# Substitutions in a minibinder against a Zetaproteobacteria SRPBCC family protein

The target was an SRPBCC family protein from Zetaproteobacteria.

Target sequence: MPLSKLEVSIEINRPLADVIRYVDDNSNDPMWQSSVLESEKKTPGTPAAGTVYHVKEKFLGRVIEQDWVVTERNDDGSYWAAKSTTGPFPMEASMAFEATDNGGTLVKRVLKVEVGRFFKVASPVVAHIAKRELEMDFNNLKELLESAEQ

Starting binder sequence: GLTEEEKERLRREYEETLRYFQRQEREYLREDEERGGEMREELRRQFEAVYRELREEFEEQLRRA

All structures and binding effects described here were computed, not measured.

## 1. Y20L and Q46W

With Y20L and Q46W, predicted affinity fell sharply from that of the starting design, which remained the incumbent. Binder Y20, on the first helix, had packed against target L60, G61, I129 and E133 and hydrogen-bonded to E133. Q46, on the second, had lain against target V125 and hydrogen-bonded to its backbone. The mutant could not be placed reliably, and either the missing hydroxyl or the bulky tryptophan might have been responsible.

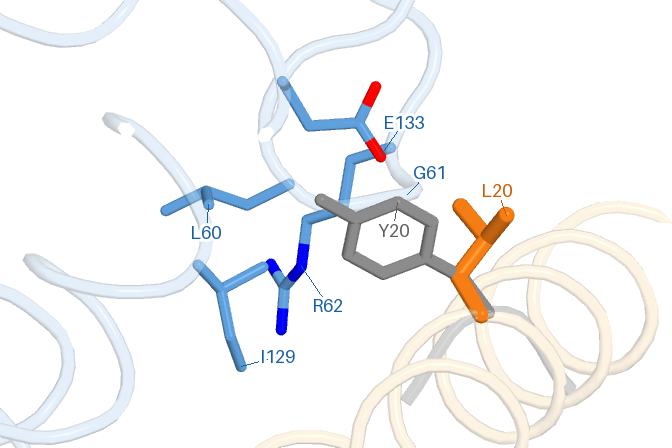
Y20L near target L60, G61, I129 and E133, with the mutant laid onto the earlier pose (old side chain gray, new orange, target blue). Throughout, dashed lines are the polar contacts of just the one model drawn; a bond that most other predictions lack is treated as absent in the text.

## 2. L43R

The predicted effect of L43R was negative. In the second helix, leucine had only grazed target V125; arginine found no lasting partner, and binder Q46 lost its hydrogen bond to the V125 backbone. A charged side chain may have been poorly suited to the edge of this nonpolar patch.

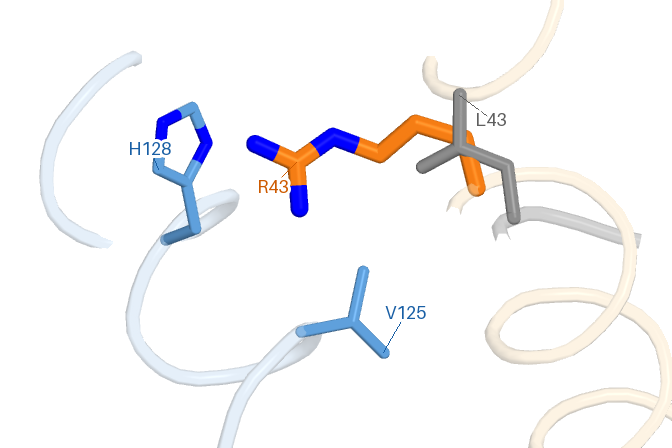
L43R with target V125 and H128.

## 3. Y20P

Y20P lowered predicted affinity greatly, leaving no credible binding pose. Proline has neither the reach to cover target L60 and I129 nor a hydroxyl for E133. It also lacks a backbone amide hydrogen and may have distorted the binder's first helix.

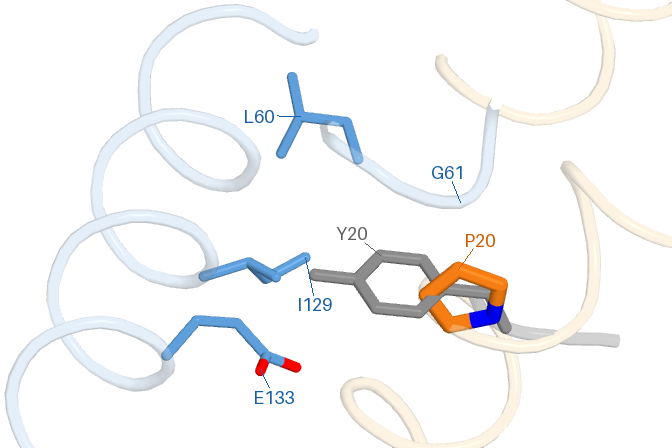
Y20P laid onto the earlier pose, beside target L60, G61, I129 and E133.

## 4. Y20L and V50D

Pairing Y20L with V50D had a strongly negative predicted effect. Besides removing the tyrosine's ring and hydroxyl, this mutant put a carboxylate in the second helix where valine had brushed target V125 and V126. Burying that charge would probably be costly, but no dependable pose emerged and the two effects could not be separated.

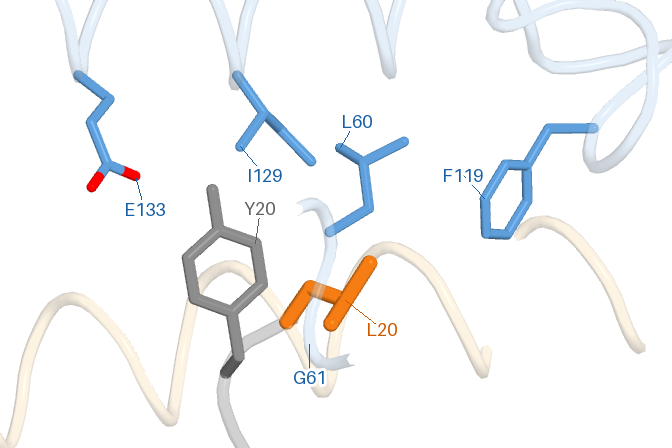
Y20L with target L60, G61, F119, I129 and E133.

## 5. E16Q and Y20K

Predicted affinity dropped steeply with E16Q and Y20K. Binder E16, in the first helix, had made only marginal contact with target G61, so the loss of Y20 was the likelier cause. Lysine could in principle pair with target E133, but it offers no flat ring for packing, and the mutant's placement was uncertain.

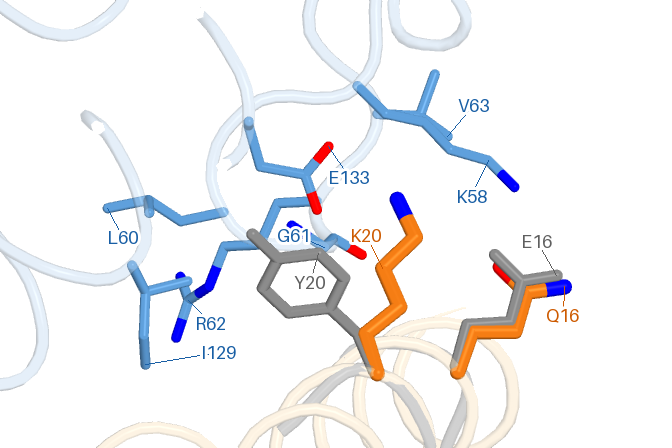
Y20K and E16Q laid onto the earlier pose, near target K58, L60, G61, I129 and E133.

## 6. E16W and Y28W

For E16W with Y28W, the predicted effect was large and negative. Binder Y28, further along the first helix, had packed against target H128, I129 and R132 and hydrogen-bonded to the backbone of H128 and I129. Tryptophan may have been unable to reproduce that fit, or may have crowded the target's G61 loop from position 16. No reliable pose was available to distinguish these explanations.

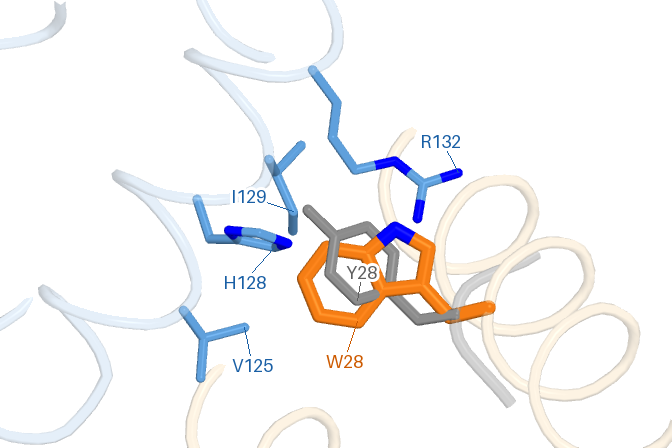
Y28W with target V125, H128, I129 and R132.

## 7. F21N and E31N

The F21N and E31N mutant fell far below the incumbent in predicted affinity. On the first helix, F21 had packed against target L60 and I129, while E31 had formed a salt bridge with target R132. Small, neutral asparagines would be expected to replace neither interaction, and the model did not settle on a convincing complex.

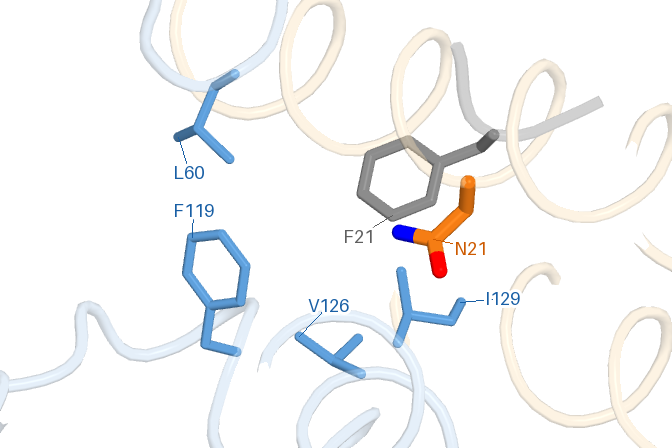
F21N with target L60, F119, V126 and I129.

## 8. E53D and E57R

E53D and E57R left predicted affinity essentially unchanged and were not retained. In the incumbent's second helix, E53 lay against target F119 and V121 and hydrogen-bonded to the V121 backbone, while E57 paired with target R62. The mutant adopted a different pose: D53 hydrogen-bonded to target H128 and formed a salt bridge with R132, while R57 paired with E135 and packed against the like-charged R132. The similar outcome therefore did not show that the original pose tolerated these substitutions.

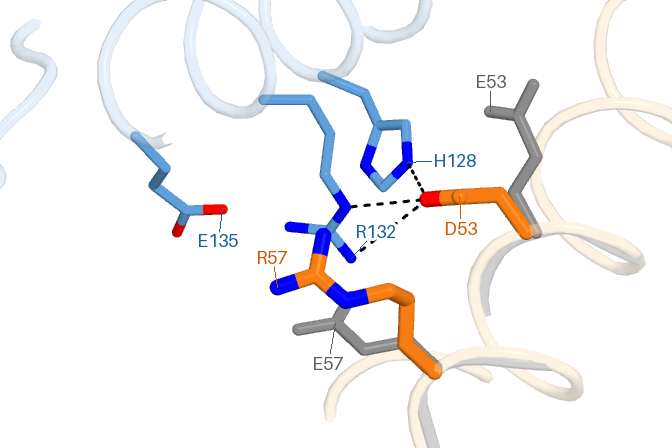
E53D and E57R near target H128, R132 and E135, with the old binder laid onto the new pose.

## 9. F47W

Predicted affinity fell with F47W. Tryptophan in the second helix packed against target V125 and I129, as phenylalanine had, but binder F21 lost contact with target L60. The larger ring gained no new partner and may have disturbed neighboring packing.

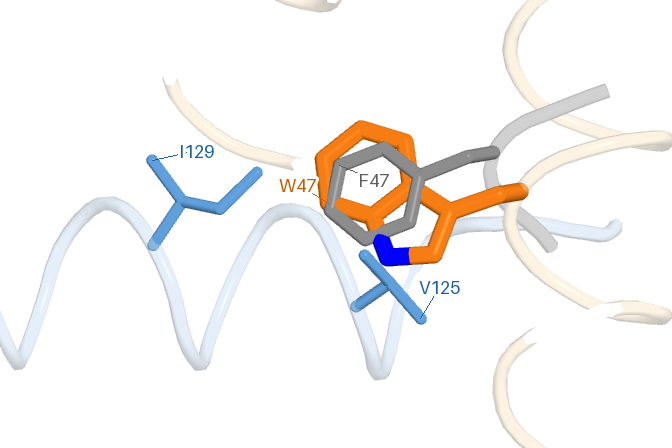
F47W with target V125 and I129.

## 10. L43M and A49M

Together, L43M and A49M had a negative predicted effect. In the second helix, M43 gave up leucine's faint contact with target V125, while M49 skimmed V121, A122 and V125 where alanine had skimmed only V121. Binder E53 gained a hydrogen bond to the target's A122 backbone, but Q46 lost its bond to V125 and F47 no longer packed there. The looser hold on V125 probably outweighed the additions.

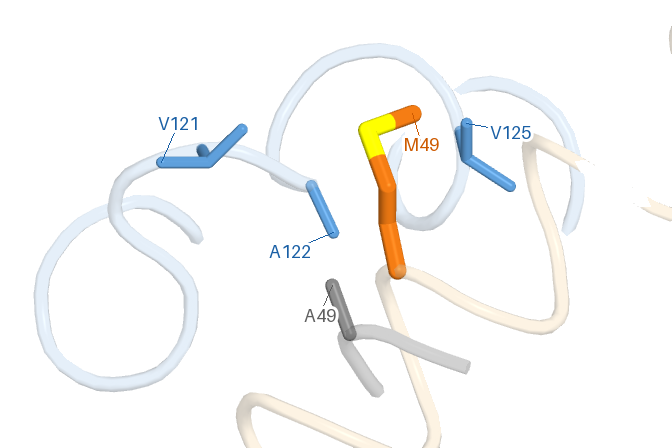
A49M with target V121, A122 and V125.

## 11. Y20D

Y20D caused a large fall in predicted affinity, and no trustworthy pose was found. Aspartate is too short to replace the ring against target L60 and I129. It would also bring negative charge toward target E133, to which the tyrosine had hydrogen-bonded.

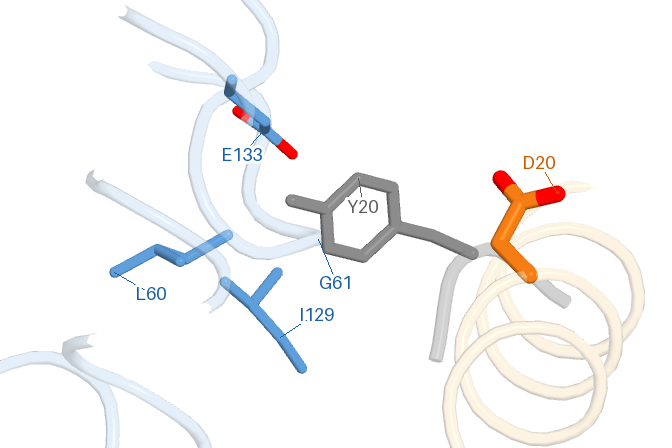
Y20D with target L60, G61, I129 and E133.

## 12. E27Y and M39N

With E27Y and M39N, predicted affinity rose, and this mutant became the incumbent. E27, in the first helix, had lacked a steady partner, whereas Y27 packed against target R132. That arginine gained a hydrogen bond from binder Q24 but lost its packing with Y28 and its salt bridge with E31. Position 39, in the binder's loop, made no persistent target contact before or after. An aromatic ring beside arginine offered a plausible explanation, although an indirect benefit from N39 could not be excluded.

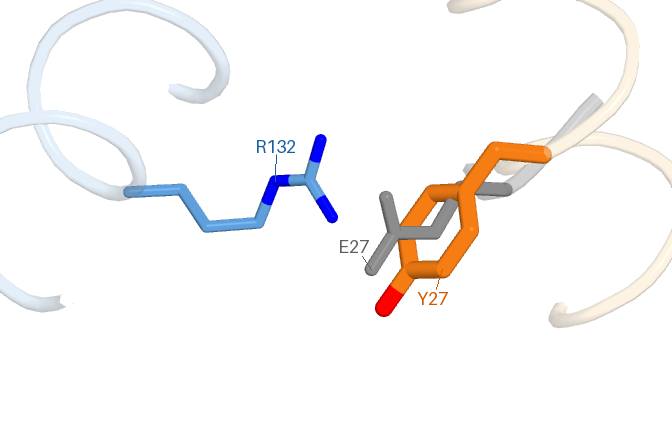
E27Y with target R132.

## 13. Y27Q and F47V

Relative to the new incumbent, Y27Q with F47V reduced predicted affinity. Q27 still packed against target R132, but V47 lost I129 and scarcely reached V125. Binder E31 regained its salt bridge and A49 packed against target V121, while T17, Y20 and Y28 lost packing with target R62, G61 and I129, respectively. Valine may have underfilled the hydrophobic contact, though its effect was not isolated.

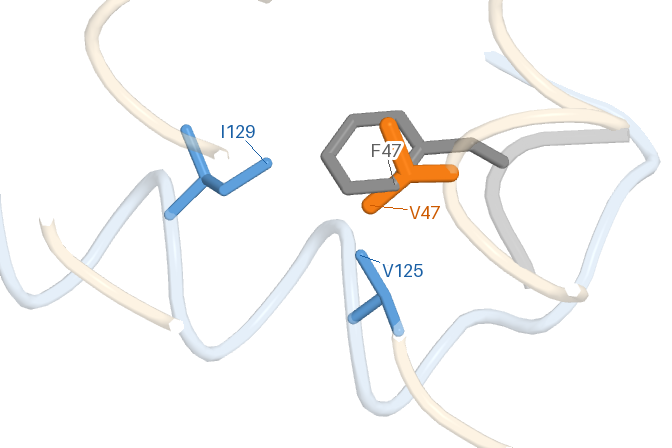
F47V with target V125 and I129.

## 14. T17N

The predicted effect of T17N was neutral, and threonine was kept. In the first helix, T17 had hydrogen-bonded to the target's G61 backbone and packed against G61 and R62. Asparagine instead bonded to the L60 backbone and to R62, still packing against the latter. This loop apparently accepted either small polar side chain.

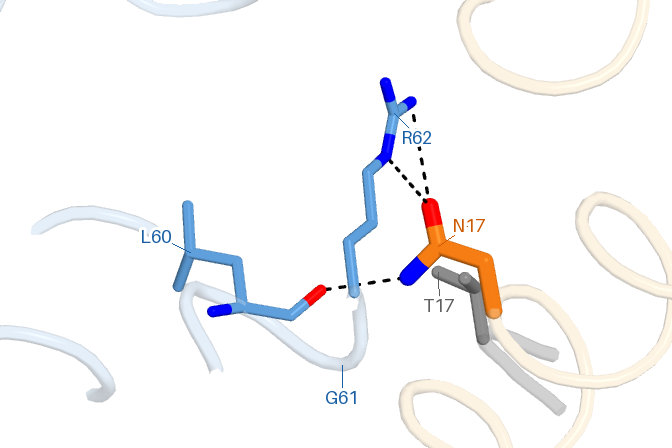
T17N with target L60, G61 and R62.

## 15. F21Y

F21Y raised predicted affinity and was carried forward. Tyrosine preserved phenylalanine's packing against target L60, F119 and I129 and added a hydrogen bond to the L60 backbone, although binder T17 ceased to pack against target R62. The hydroxyl probably helped by satisfying a backbone group at the edge of a hydrophobic patch without sacrificing the ring.

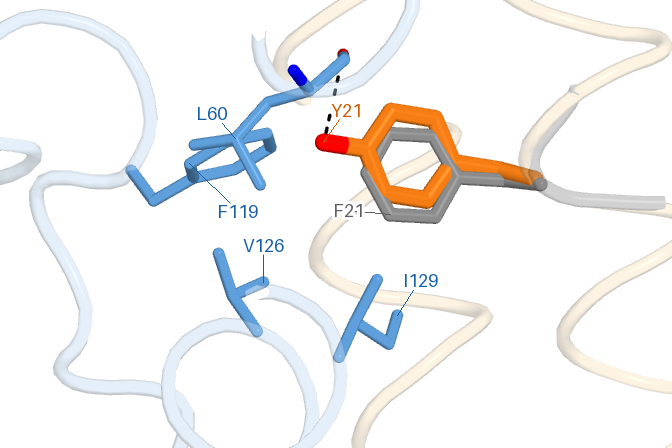
F21Y with target L60, F119, V126 and I129.

## 16. Y21L and E53R

Combining Y21L with E53R gave a negative predicted effect. L21 kept contact with target F119 but lost L60, I129 and the backbone hydrogen bond. R53 retained glutamate's bond to the target's K120 backbone, lost that to V121, and packed against K120 and V121 instead of F119 and K120. Binder E16 gained a salt bridge with target K58, and T17 packed against G61 and F119, but these additions apparently did not compensate.

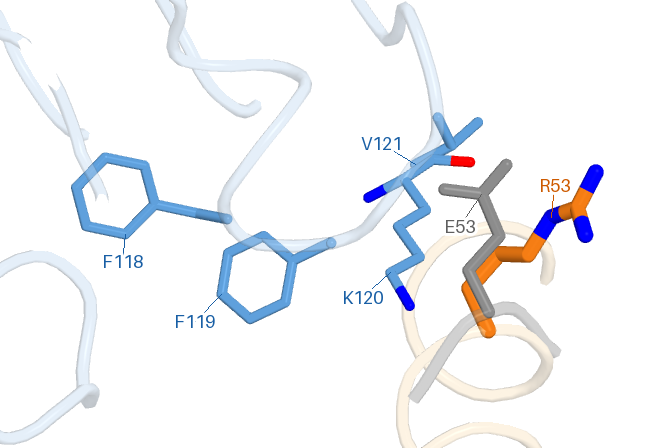
E53R with target F118, F119, K120 and V121.

## 17. Y21F and E57Y

Predicted affinity fell steeply with Y21F and E57Y. F21 packed against target F119, V126 and I129 but no longer engaged L60, and Y57 exchanged the salt bridge with target R62 for packing against F118. Binder T17 and Q46 lost their bonds to the target backbone, despite new contacts from binder E13, Y20 and E53 to target R62, E133 and A122, respectively. Because the earlier exchange between phenylalanine and tyrosine had a smaller effect, E57Y probably contributed.

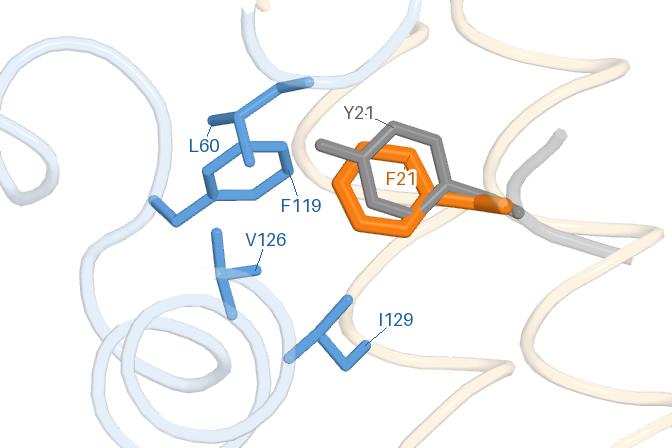
Y21F with target L60, F119, V126 and I129.

## 18. Y20N

The predicted effect of Y20N was strongly negative, with no well-defined pose. Asparagine can donate hydrogen bonds, but it was probably too short to reach target E133 while covering L60, G61 and I129 as tyrosine had.

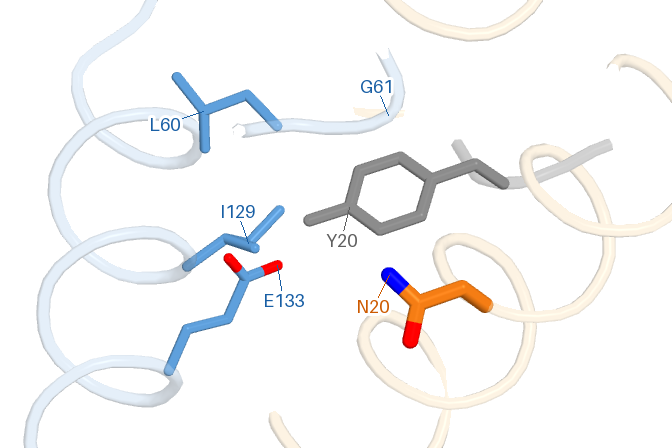
Y20N with target L60, G61, I129 and E133.

## 19. E16D and Y27R

E16D and Y27R increased predicted affinity, and both were retained. Neither E16 nor D16 held a steady target contact. R27 packed against target R132, as tyrosine had, and binder E31 recovered its salt bridge with R132. Arginines can stack despite their like charges, and the nearby glutamate may have eased the repulsion. However, that bridge had also returned in mutant 13 without a net benefit, so the contacts did not fully explain the rise.

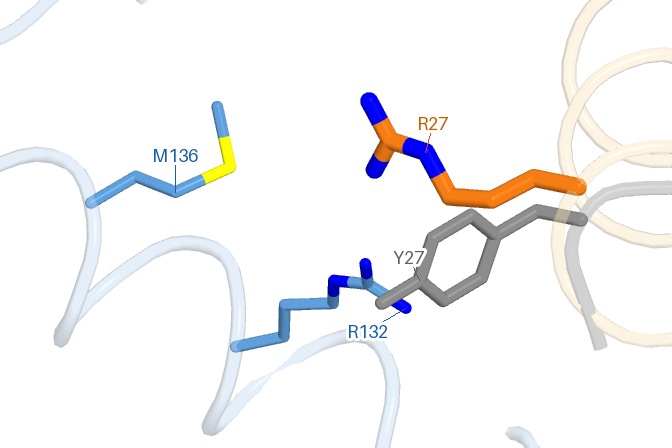
Y27R with target R132 and M136.

## Final design and target preferences

Mutant 19 was the best design overall. It carried E16D, F21Y, E27R and M39N, had a confidently modelled interface, and far exceeded the starting design in predicted affinity.

Final binder sequence: GLTEEEKERLRREYEDTLRYYQRQERRYLREDEERGGENREELRRQFEAVYRELREEFEEQLRRA

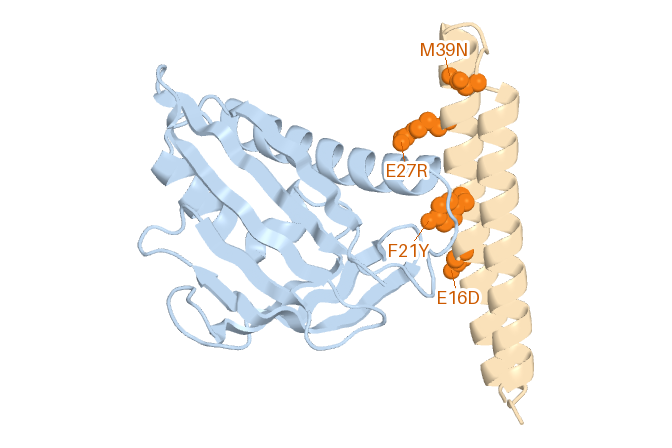
The final complex, with the target pale blue, the binder pale orange and side chains that differ from the start as orange spheres.

The predictions favored aromatic side chains over the hydrophobic surface formed by target L60, V125 and I129. Tyrosine was preferred at binder position 20, where it also bonded to target E133, and at 21, where it bonded to the L60 backbone. Phenylalanine suited position 47 better than tryptophan or, in a double substitution, valine. Y28 also covered this surface, though it was never varied alone.

Around that center, the favored designs had a small polar residue at binder position 17, Q46 and E53 bonding to the target backbone, and glutamates at 31 and 57 opposite target R132 and R62. Tyrosine or arginine at 27 packed against R132, but each was introduced alongside another substitution.

The predictions argued most strongly against replacing Y20, since every mutant that did so lost a credible pose. They also disfavored arginine at 43, extra bulk at 47, and combinations that removed the ring at 21 or loosened the binder's hold on target V125.